Substitutions in a nanobody against a bacterial CPXCG protein

A loop histidine, touched by a proline, an arginine and a tyrosine of the starting nanobody, marked the site on the target, a bacterial CPXCG motif-containing cysteine-rich protein.

Target: MATTVDNYFQAGWRDQQHTCAACEWKGSSRAMVMELAEDVTEYDCPVCENPLLIVVHPDIDQVQAAAASGNEEAQQQLEIIASFPRPD

Starting nanobody: QLQLVESGGGLVQAGGSLRLSCTASGSTGNMGWFRQGPGKEREFVAVIEAFDGSTYYVDSVKGRFTISRDNAKNTLYLQMNSLKSEDTAVYYCAAWLPVRGAYLEYWGKGTRVTVSS

The predicted pose of the binder on its target:
Amino acid sequence: MATTVDNYFQAGWRDQQHTCAACEWKGSSRAMVMELAEDVTEYDCPVCENPLLIVVHPDIDQVQAAAASGNEEAQQQLEIIASFPRPD
Amino acid sequence: QLQLVESGGGLVQAGGSLRLSCTASGSTGNMGWFRQGPGKEREFVAVIEAFDGSTYYVDSVKGRFTISRDNAKNTLYLQMNSLKSEDTAVYYCAAWLPVRGAYLEYWGKGTRVTVSS
Repeated sequence: MATTVDNYFQAGWRDQQHTCAACEWKGSSRAMVMELAEDVTEYDCPVCENPLLIVVHPDIDQVQAAAASGNEEAQQQLEIIASFPRPD
Repeated sequence: QLQLVESGGGLVQAGGSLRLSCTASGSTGNMGWFRQGPGKEREFVAVIEAFDGSTYYVDSVKGRFTISRDNAKNTLYLQMNSLKSEDTAVYYCAAWLPVRGAYLEYWGKGTRVTVSS
């Protein structure tokens, strides 16, 4: 069963060690196979493709709160969001 | 619309080198390279994260490929050294922002890399 990270801005999840239950591969998400989706990024075992980590993307309110608390990634995300034209 | 345009693909002998480029038409979040070999699903190759420039690589390319970014030119690079026949693929540039409700995911059309023995 894949581990879920639901606080995207909490430090350390990128360096957390994982062990693949199916094939015993060990490593962090930095060495996994990344699969992108709208609401999550999935990280799979590089040997057997078993899903190991699911990172839930923050919503706008979470990004705003993290940016207000000094999180540099969240601040950069807000700047990027502001730079794109919105159809509304 | 954000546009991503790849270049630099071609035919190269095993052991050789190529440098791929991807120019974005505007500011982007995370960027990366993905590839699709003949008869295979698209796979992750390398990513550079927007917030701190951290780089990530699939194990099969580690030590041989280098991802980098020139923010002034909105250009992503992939330096590919010590190429092997298994590196033959169409290489795609991607950009994304991992934020729900403002999710941006863009893909280039791809550039073909063929490694001959």

No experiment stands behind the structures or affinities; all are computed predictions. Numbering is sequential along each chain and follows no antibody scheme. Each design was made from, and compared with, the best binder so far, called the template.

1. E49D/L97T/P98L replaced Glu49, paired with target Arg14; Leu97, against target Gln77, Ile80 and Ile81; and Pro98, against target Tyr8 and His57. Predicted affinity fell. The pose shifted, Thr97 lost Ile81, and Asp49 kept the salt bridge but lay near target Glu73, suggesting poorer packing and charge repulsion.

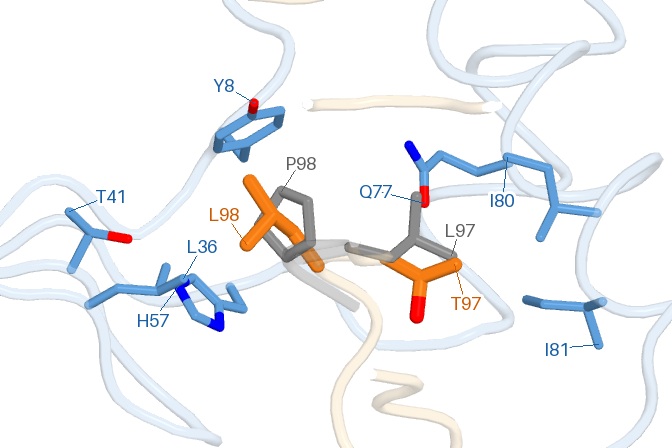
P98L and L97T near target Tyr8, His57 and Ile80, with old side chains gray, new ones orange and target residues blue. Each close-up shows one of several predicted models, with close polar atoms joined by dashes; the text goes by what most predictions agree on, which may be fewer bonds.

2. Y56W/R100L changed Tyr56, hydrogen-bonded to target Arg30, and Arg100, which bonded to target His57, Pro58, Asp59 and Gln62. With these in the binder, modelled affinity dropped. Trp56 packed more widely, but Leu100 touched only target Ile81, so losing the arginine's polar network was the likely cost.

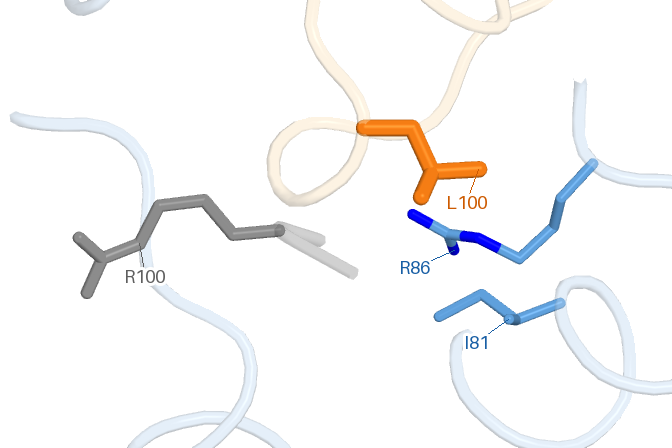
R100L near target Ile81 and Arg86, with the old binder laid onto the new pose.

3. P98L/V99F altered Pro98, beside target His57, and Val99, among target Ile60, Val63 and Gln77. In silico, affinity declined sharply. No reliable pose emerged; since Leu98 had allowed one in design 1, the bulky phenylalanine may have contributed.

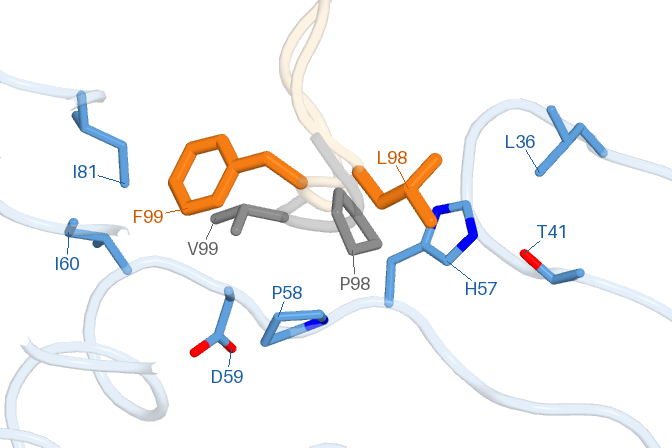
P98L/V99F near target His57, Pro58 and Ile60.

4. V99I/A102L enlarged the same valine and Ala102, which touched target Ile81. With both applied, binding was presumably maintained, and the template stayed. Both new side chains reached Ile81, while binder Trp96 lost target Met34, perhaps an even trade.

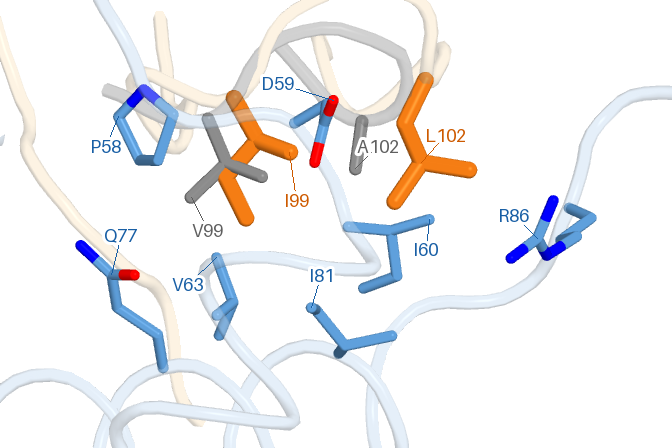
V99I/A102L near target Asp59, Val63 and Ile81.

5. F51Y/P98E changed Phe51, in contact with target Glu73 and Gln76, and Pro98, beside target His57. The predicted affinity trailed the template's by far. The binder could not be placed with confidence, possibly because a flexible, charged residue had replaced a rigid, nonpolar one.

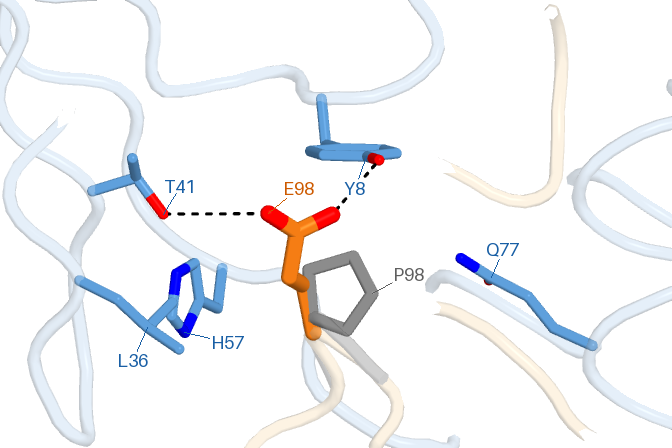
P98E near target Tyr8 and His57.

6. P98Q/R100E/Y103I replaced all three binder residues around target His57. With these changes, binding was likely to be much poorer. No dependable pose showed why, although Glu100 would be expected to repel target Asp59, the arginine's former partner.

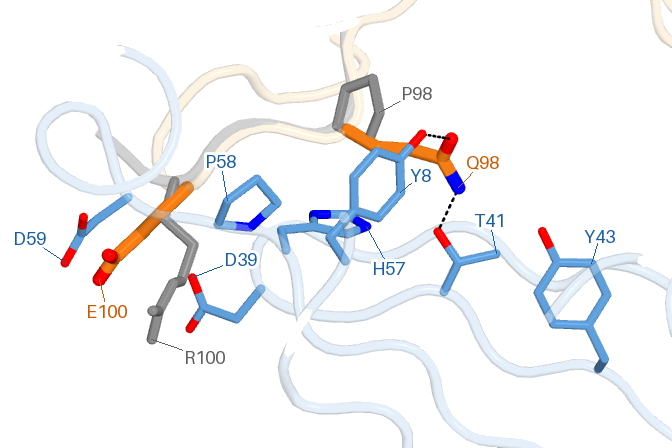
R100E and P98Q near target Asp39, His57 and Asp59.

7. Y56K/L104I exchanged Tyr56, on target Arg30, and Leu104, on target Phe84. Computed affinity stayed about level, and neither substitution was kept. Lys56 traded the Arg30 hydrogen bond for one to the backbone of target Met32, and Ile104 still met Phe84, apparently leaving little net change.

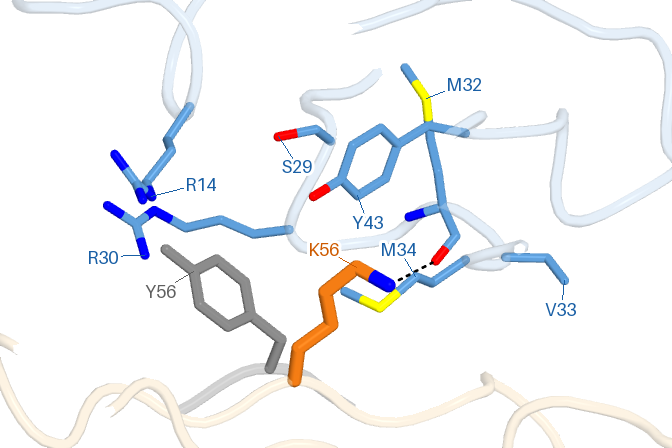
Y56K near target Arg30 and Met32.

8. Y56G/A102L removed the ring lying on target Arg30 and lengthened the alanine beside target Ile81. When these went in, predicted affinity rose, making this the template. Gly56 only grazed Arg30, Leu102 held Ile81, and binder Ser54 gained a hydrogen bond to Arg30. Design 4 had that bond and Leu102 without improving, so extra room at position 56 may have helped.

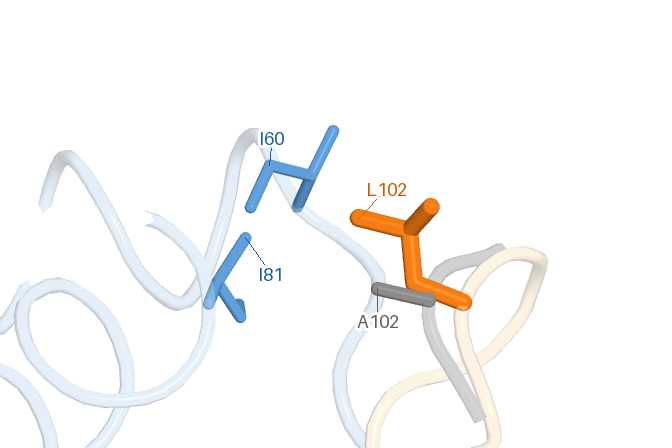
A102L near target Ile60 and Ile81.

9. T28W/L97Y replaced Thr28, which brushed target Ile80, and Leu97, on target Gln77, Ile80 and Ile81. In silico, affinity declined steeply. Trp28 added no real packing, while Tyr97 reached target Phe84 but lost Gln77 and Ile81. Its hydroxyl may have suited this largely nonpolar patch poorly.

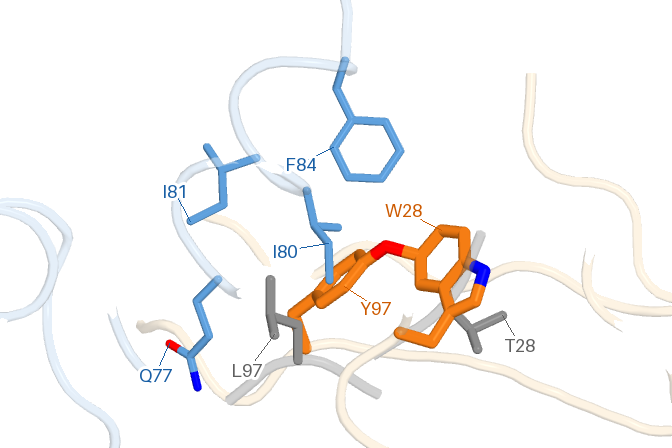
T28W/L97Y near target Ile80, Ile81 and Phe84.

10. E49Y/L97F changed Glu49, salt-bridged to target Arg14 but close to target Glu73, and the same Leu97. With the pair applied, binding was presumably enhanced, and this became the template. Tyr49 lay against target Arg14 and Met34 and hydrogen-bonded to target Tyr43, while Phe97 kept the leucine's partners and added target Phe84. Backbone bonds also formed with target Arg30 and Ala31. Broader packing and relief of repulsion could both have contributed.

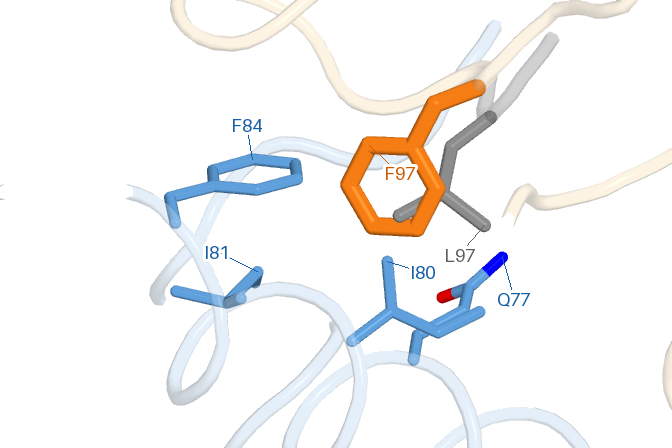
L97F among target Gln77, Ile80, Ile81 and Phe84.

11. T55Q/L104D altered Thr55, whose backbone bonded to target Arg30, and Leu104, against target Phe84. The modelled affinity lagged far behind the template's. Gln55 kept its bond, but Asp104 made no lasting contact, pointing to lost hydrophobic packing.

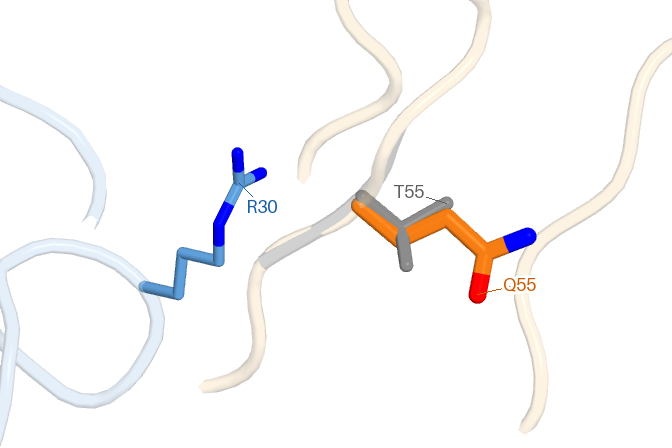
T55Q beside target Arg30.

12. F51Y/G56R/L102R replaced Phe51, on target Arg14, Glu73 and Gln76; Gly56, near target Arg30; and Leu102, on target Ile81. Binding was expected to be far poorer. Tyr51 lost Arg14, and hydrogen bonds to target Trp25, Arg30, Tyr43 and Gln76 disappeared. The new arginines met positive Arg30 and nonpolar Ile81, both plausibly poor matches.

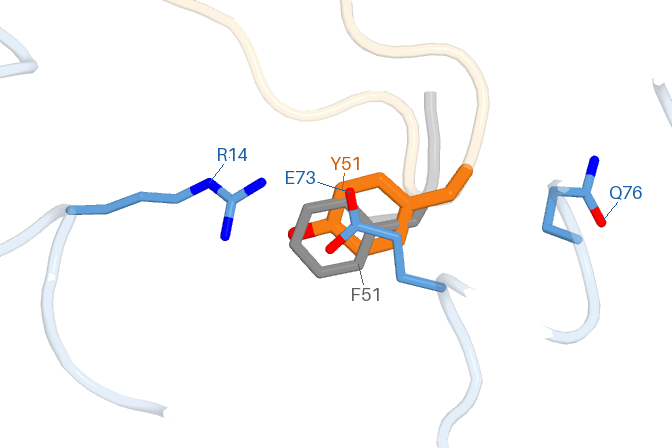
F51Y near target Arg14, Glu73 and Gln76.

13. G29L/N30D/T55Q changed Gly29, which skimmed target Ile80; Asn30, without a steady partner; and Thr55, bonded to target Arg30. Predicted affinity rose, and all three entered the template. Leu29 now rested on Ile80, Asp30 scarcely reached target Tyr8, and Gln55 kept the backbone bond. The leucine's packing was the likeliest cause, though it was not tested alone.

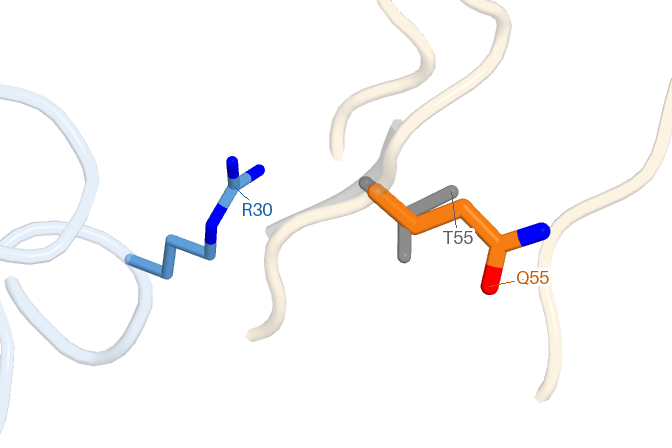
T55Q beside target Arg30.

14. V99L/Y103R exchanged Val99, on target Pro58 and Val63, and Tyr103, on target Ala37, Glu38 and His57. With these in place, computed affinity fell. Arg103 formed a salt bridge with Glu38 but lost Ala37 and His57, while Leu99 moved to target Asp59 and Ile81, and binder Leu102 lost Ile81. The charge pair apparently did not repay the lost fit.

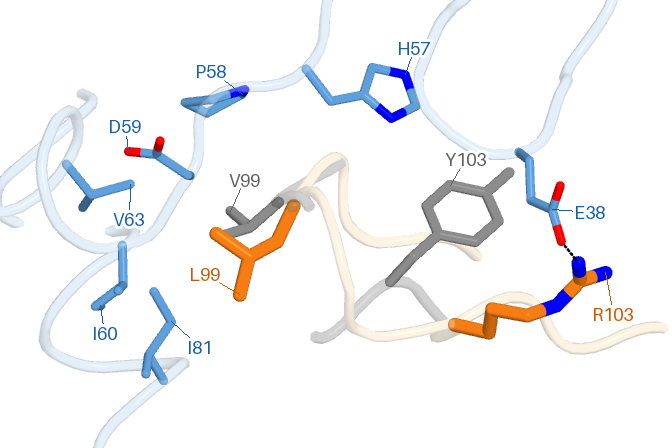
V99L/Y103R near target Glu38, His57, Val63 and Ile81.

15. L29G/F97L/P98N reverted two residues on target Ile80 and replaced Pro98, on target His57. In silico, affinity dropped far below the template's. No trustworthy pose remained; reduced packing and a looser loop were both possible causes.

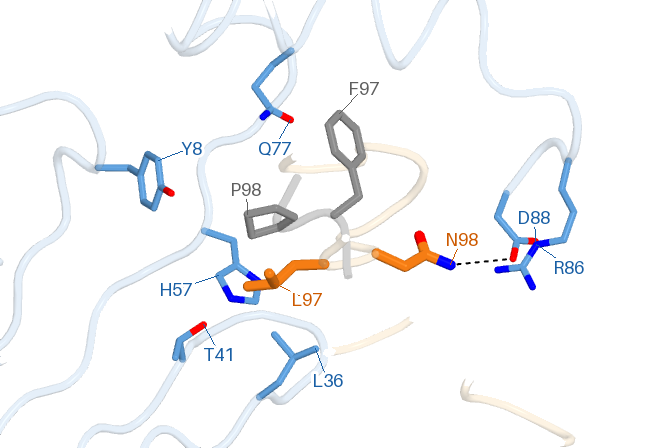
F97L and P98N near target Tyr8, His57 and Gln77.

16. F51E/P98H/V99S put polar residues in place of Phe51, on target Arg14 and Glu73, and Pro98 and Val99, on target His57, Pro58 and Val63. Binding was presumably much reduced. The pose was too uncertain to interpret, though giving up so much nonpolar surface could have been responsible.

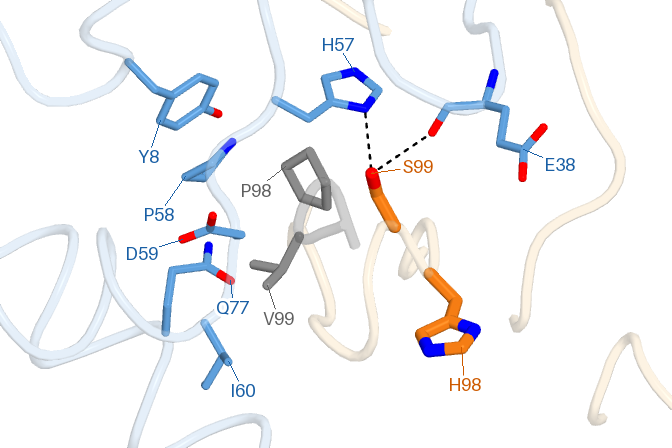
V99S and P98H near target His57, Pro58 and Ile60.

17. F97V/P98F shrank Phe97, which spanned target Gln77 to Phe84, and enlarged Pro98, on target His57. The predicted affinity fell well short of the template's, a large loss with no credible pose. Valine probably lacked the ring's reach, and phenylalanine the proline's backbone constraint.

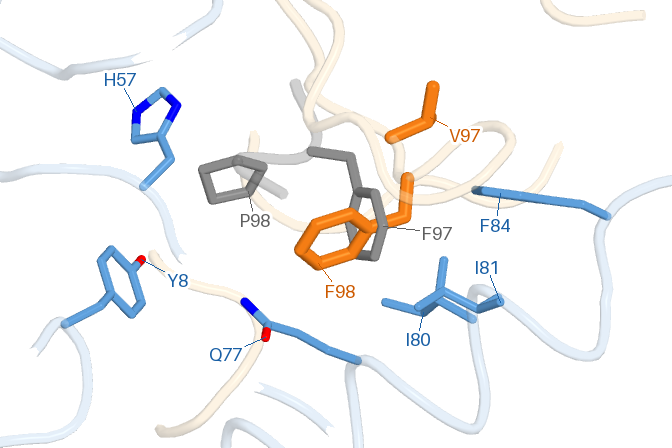
F97V/P98F near target His57, Ile80 and Phe84, with the variant laid onto the template's pose.

18. F51N/Q55W replaced Phe51, on target Arg14, Glu73 and Gln76, and Gln55, bonded to target Arg30. With these changes, binding was likely to be poorer. Trp55 preserved the backbone bond, whereas Asn51 retained only Glu73, suggesting that the phenyl ring mattered.

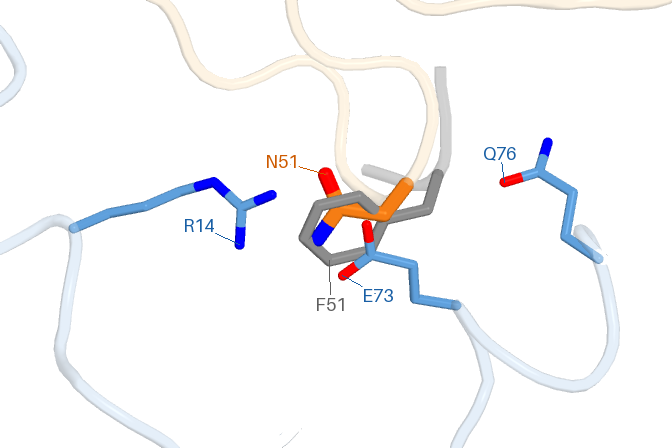
F51N near target Arg14, Glu73 and Gln76.

19. G56L/Y103I changed Gly56, near target Arg30, and Tyr103, which hydrogen-bonded to the backbone of target Ala37 and lay on target Glu38 and His57. Modelled affinity fell greatly. Without a reliable pose the cause stayed open, but the other designs lacking Tyr103 had also fared worse.

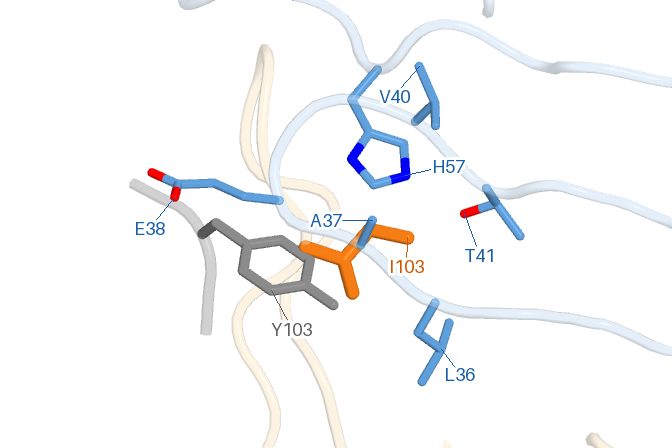
Y103I near target Ala37, Glu38 and His57, with the variant laid onto the template's pose.

Design 13 was the best overall, carrying G29L/N30D/E49Y/T55Q/Y56G/L97F/A102L, and was predicted to bind far better than the start.

Final nanobody: QLQLVESGGGLVQAGGSLRLSCTASGSTLDMGWFRQGPGKEREFVAVIYAFDGSQGYVDSVKGRFTISRDNAKNTLYLQMNSLKSEDTAVYYCAAWFPVRGLYLEYWGKGTRVTVSS

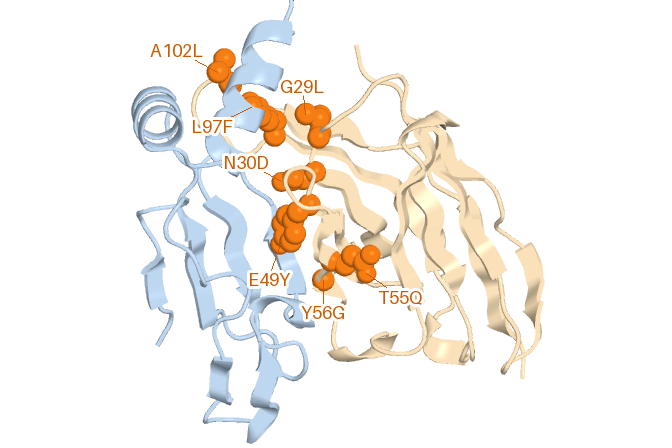
The final complex, with the target pale blue, the binder pale orange and side chains that differ from the start as orange spheres.

The predictions favored nonpolar cover for target Ile80, Ile81 and Phe84, supplied by binder Leu29, Phe97, Leu102 and Leu104. Around target His57 and Asp59, they favored the binder's original Pro98, Arg100 and Tyr103, with valine or isoleucine at 99. Target Arg14 was best matched by aromatic Tyr49 and Phe51, and target Arg30 by Ser54 and the backbone around Gly56. Binder Phe44, Val47 and Trp96 covered target Met34 but were never varied.

Because substitutions always came in groups, each preference is an inference. The predictions argued against charge at binder positions 102 and 104, polar replacements for Phe51, and removing Arg100 or Tyr103. Most consistently, they argued against replacing Pro98: every design that did so was predicted to bind more weakly.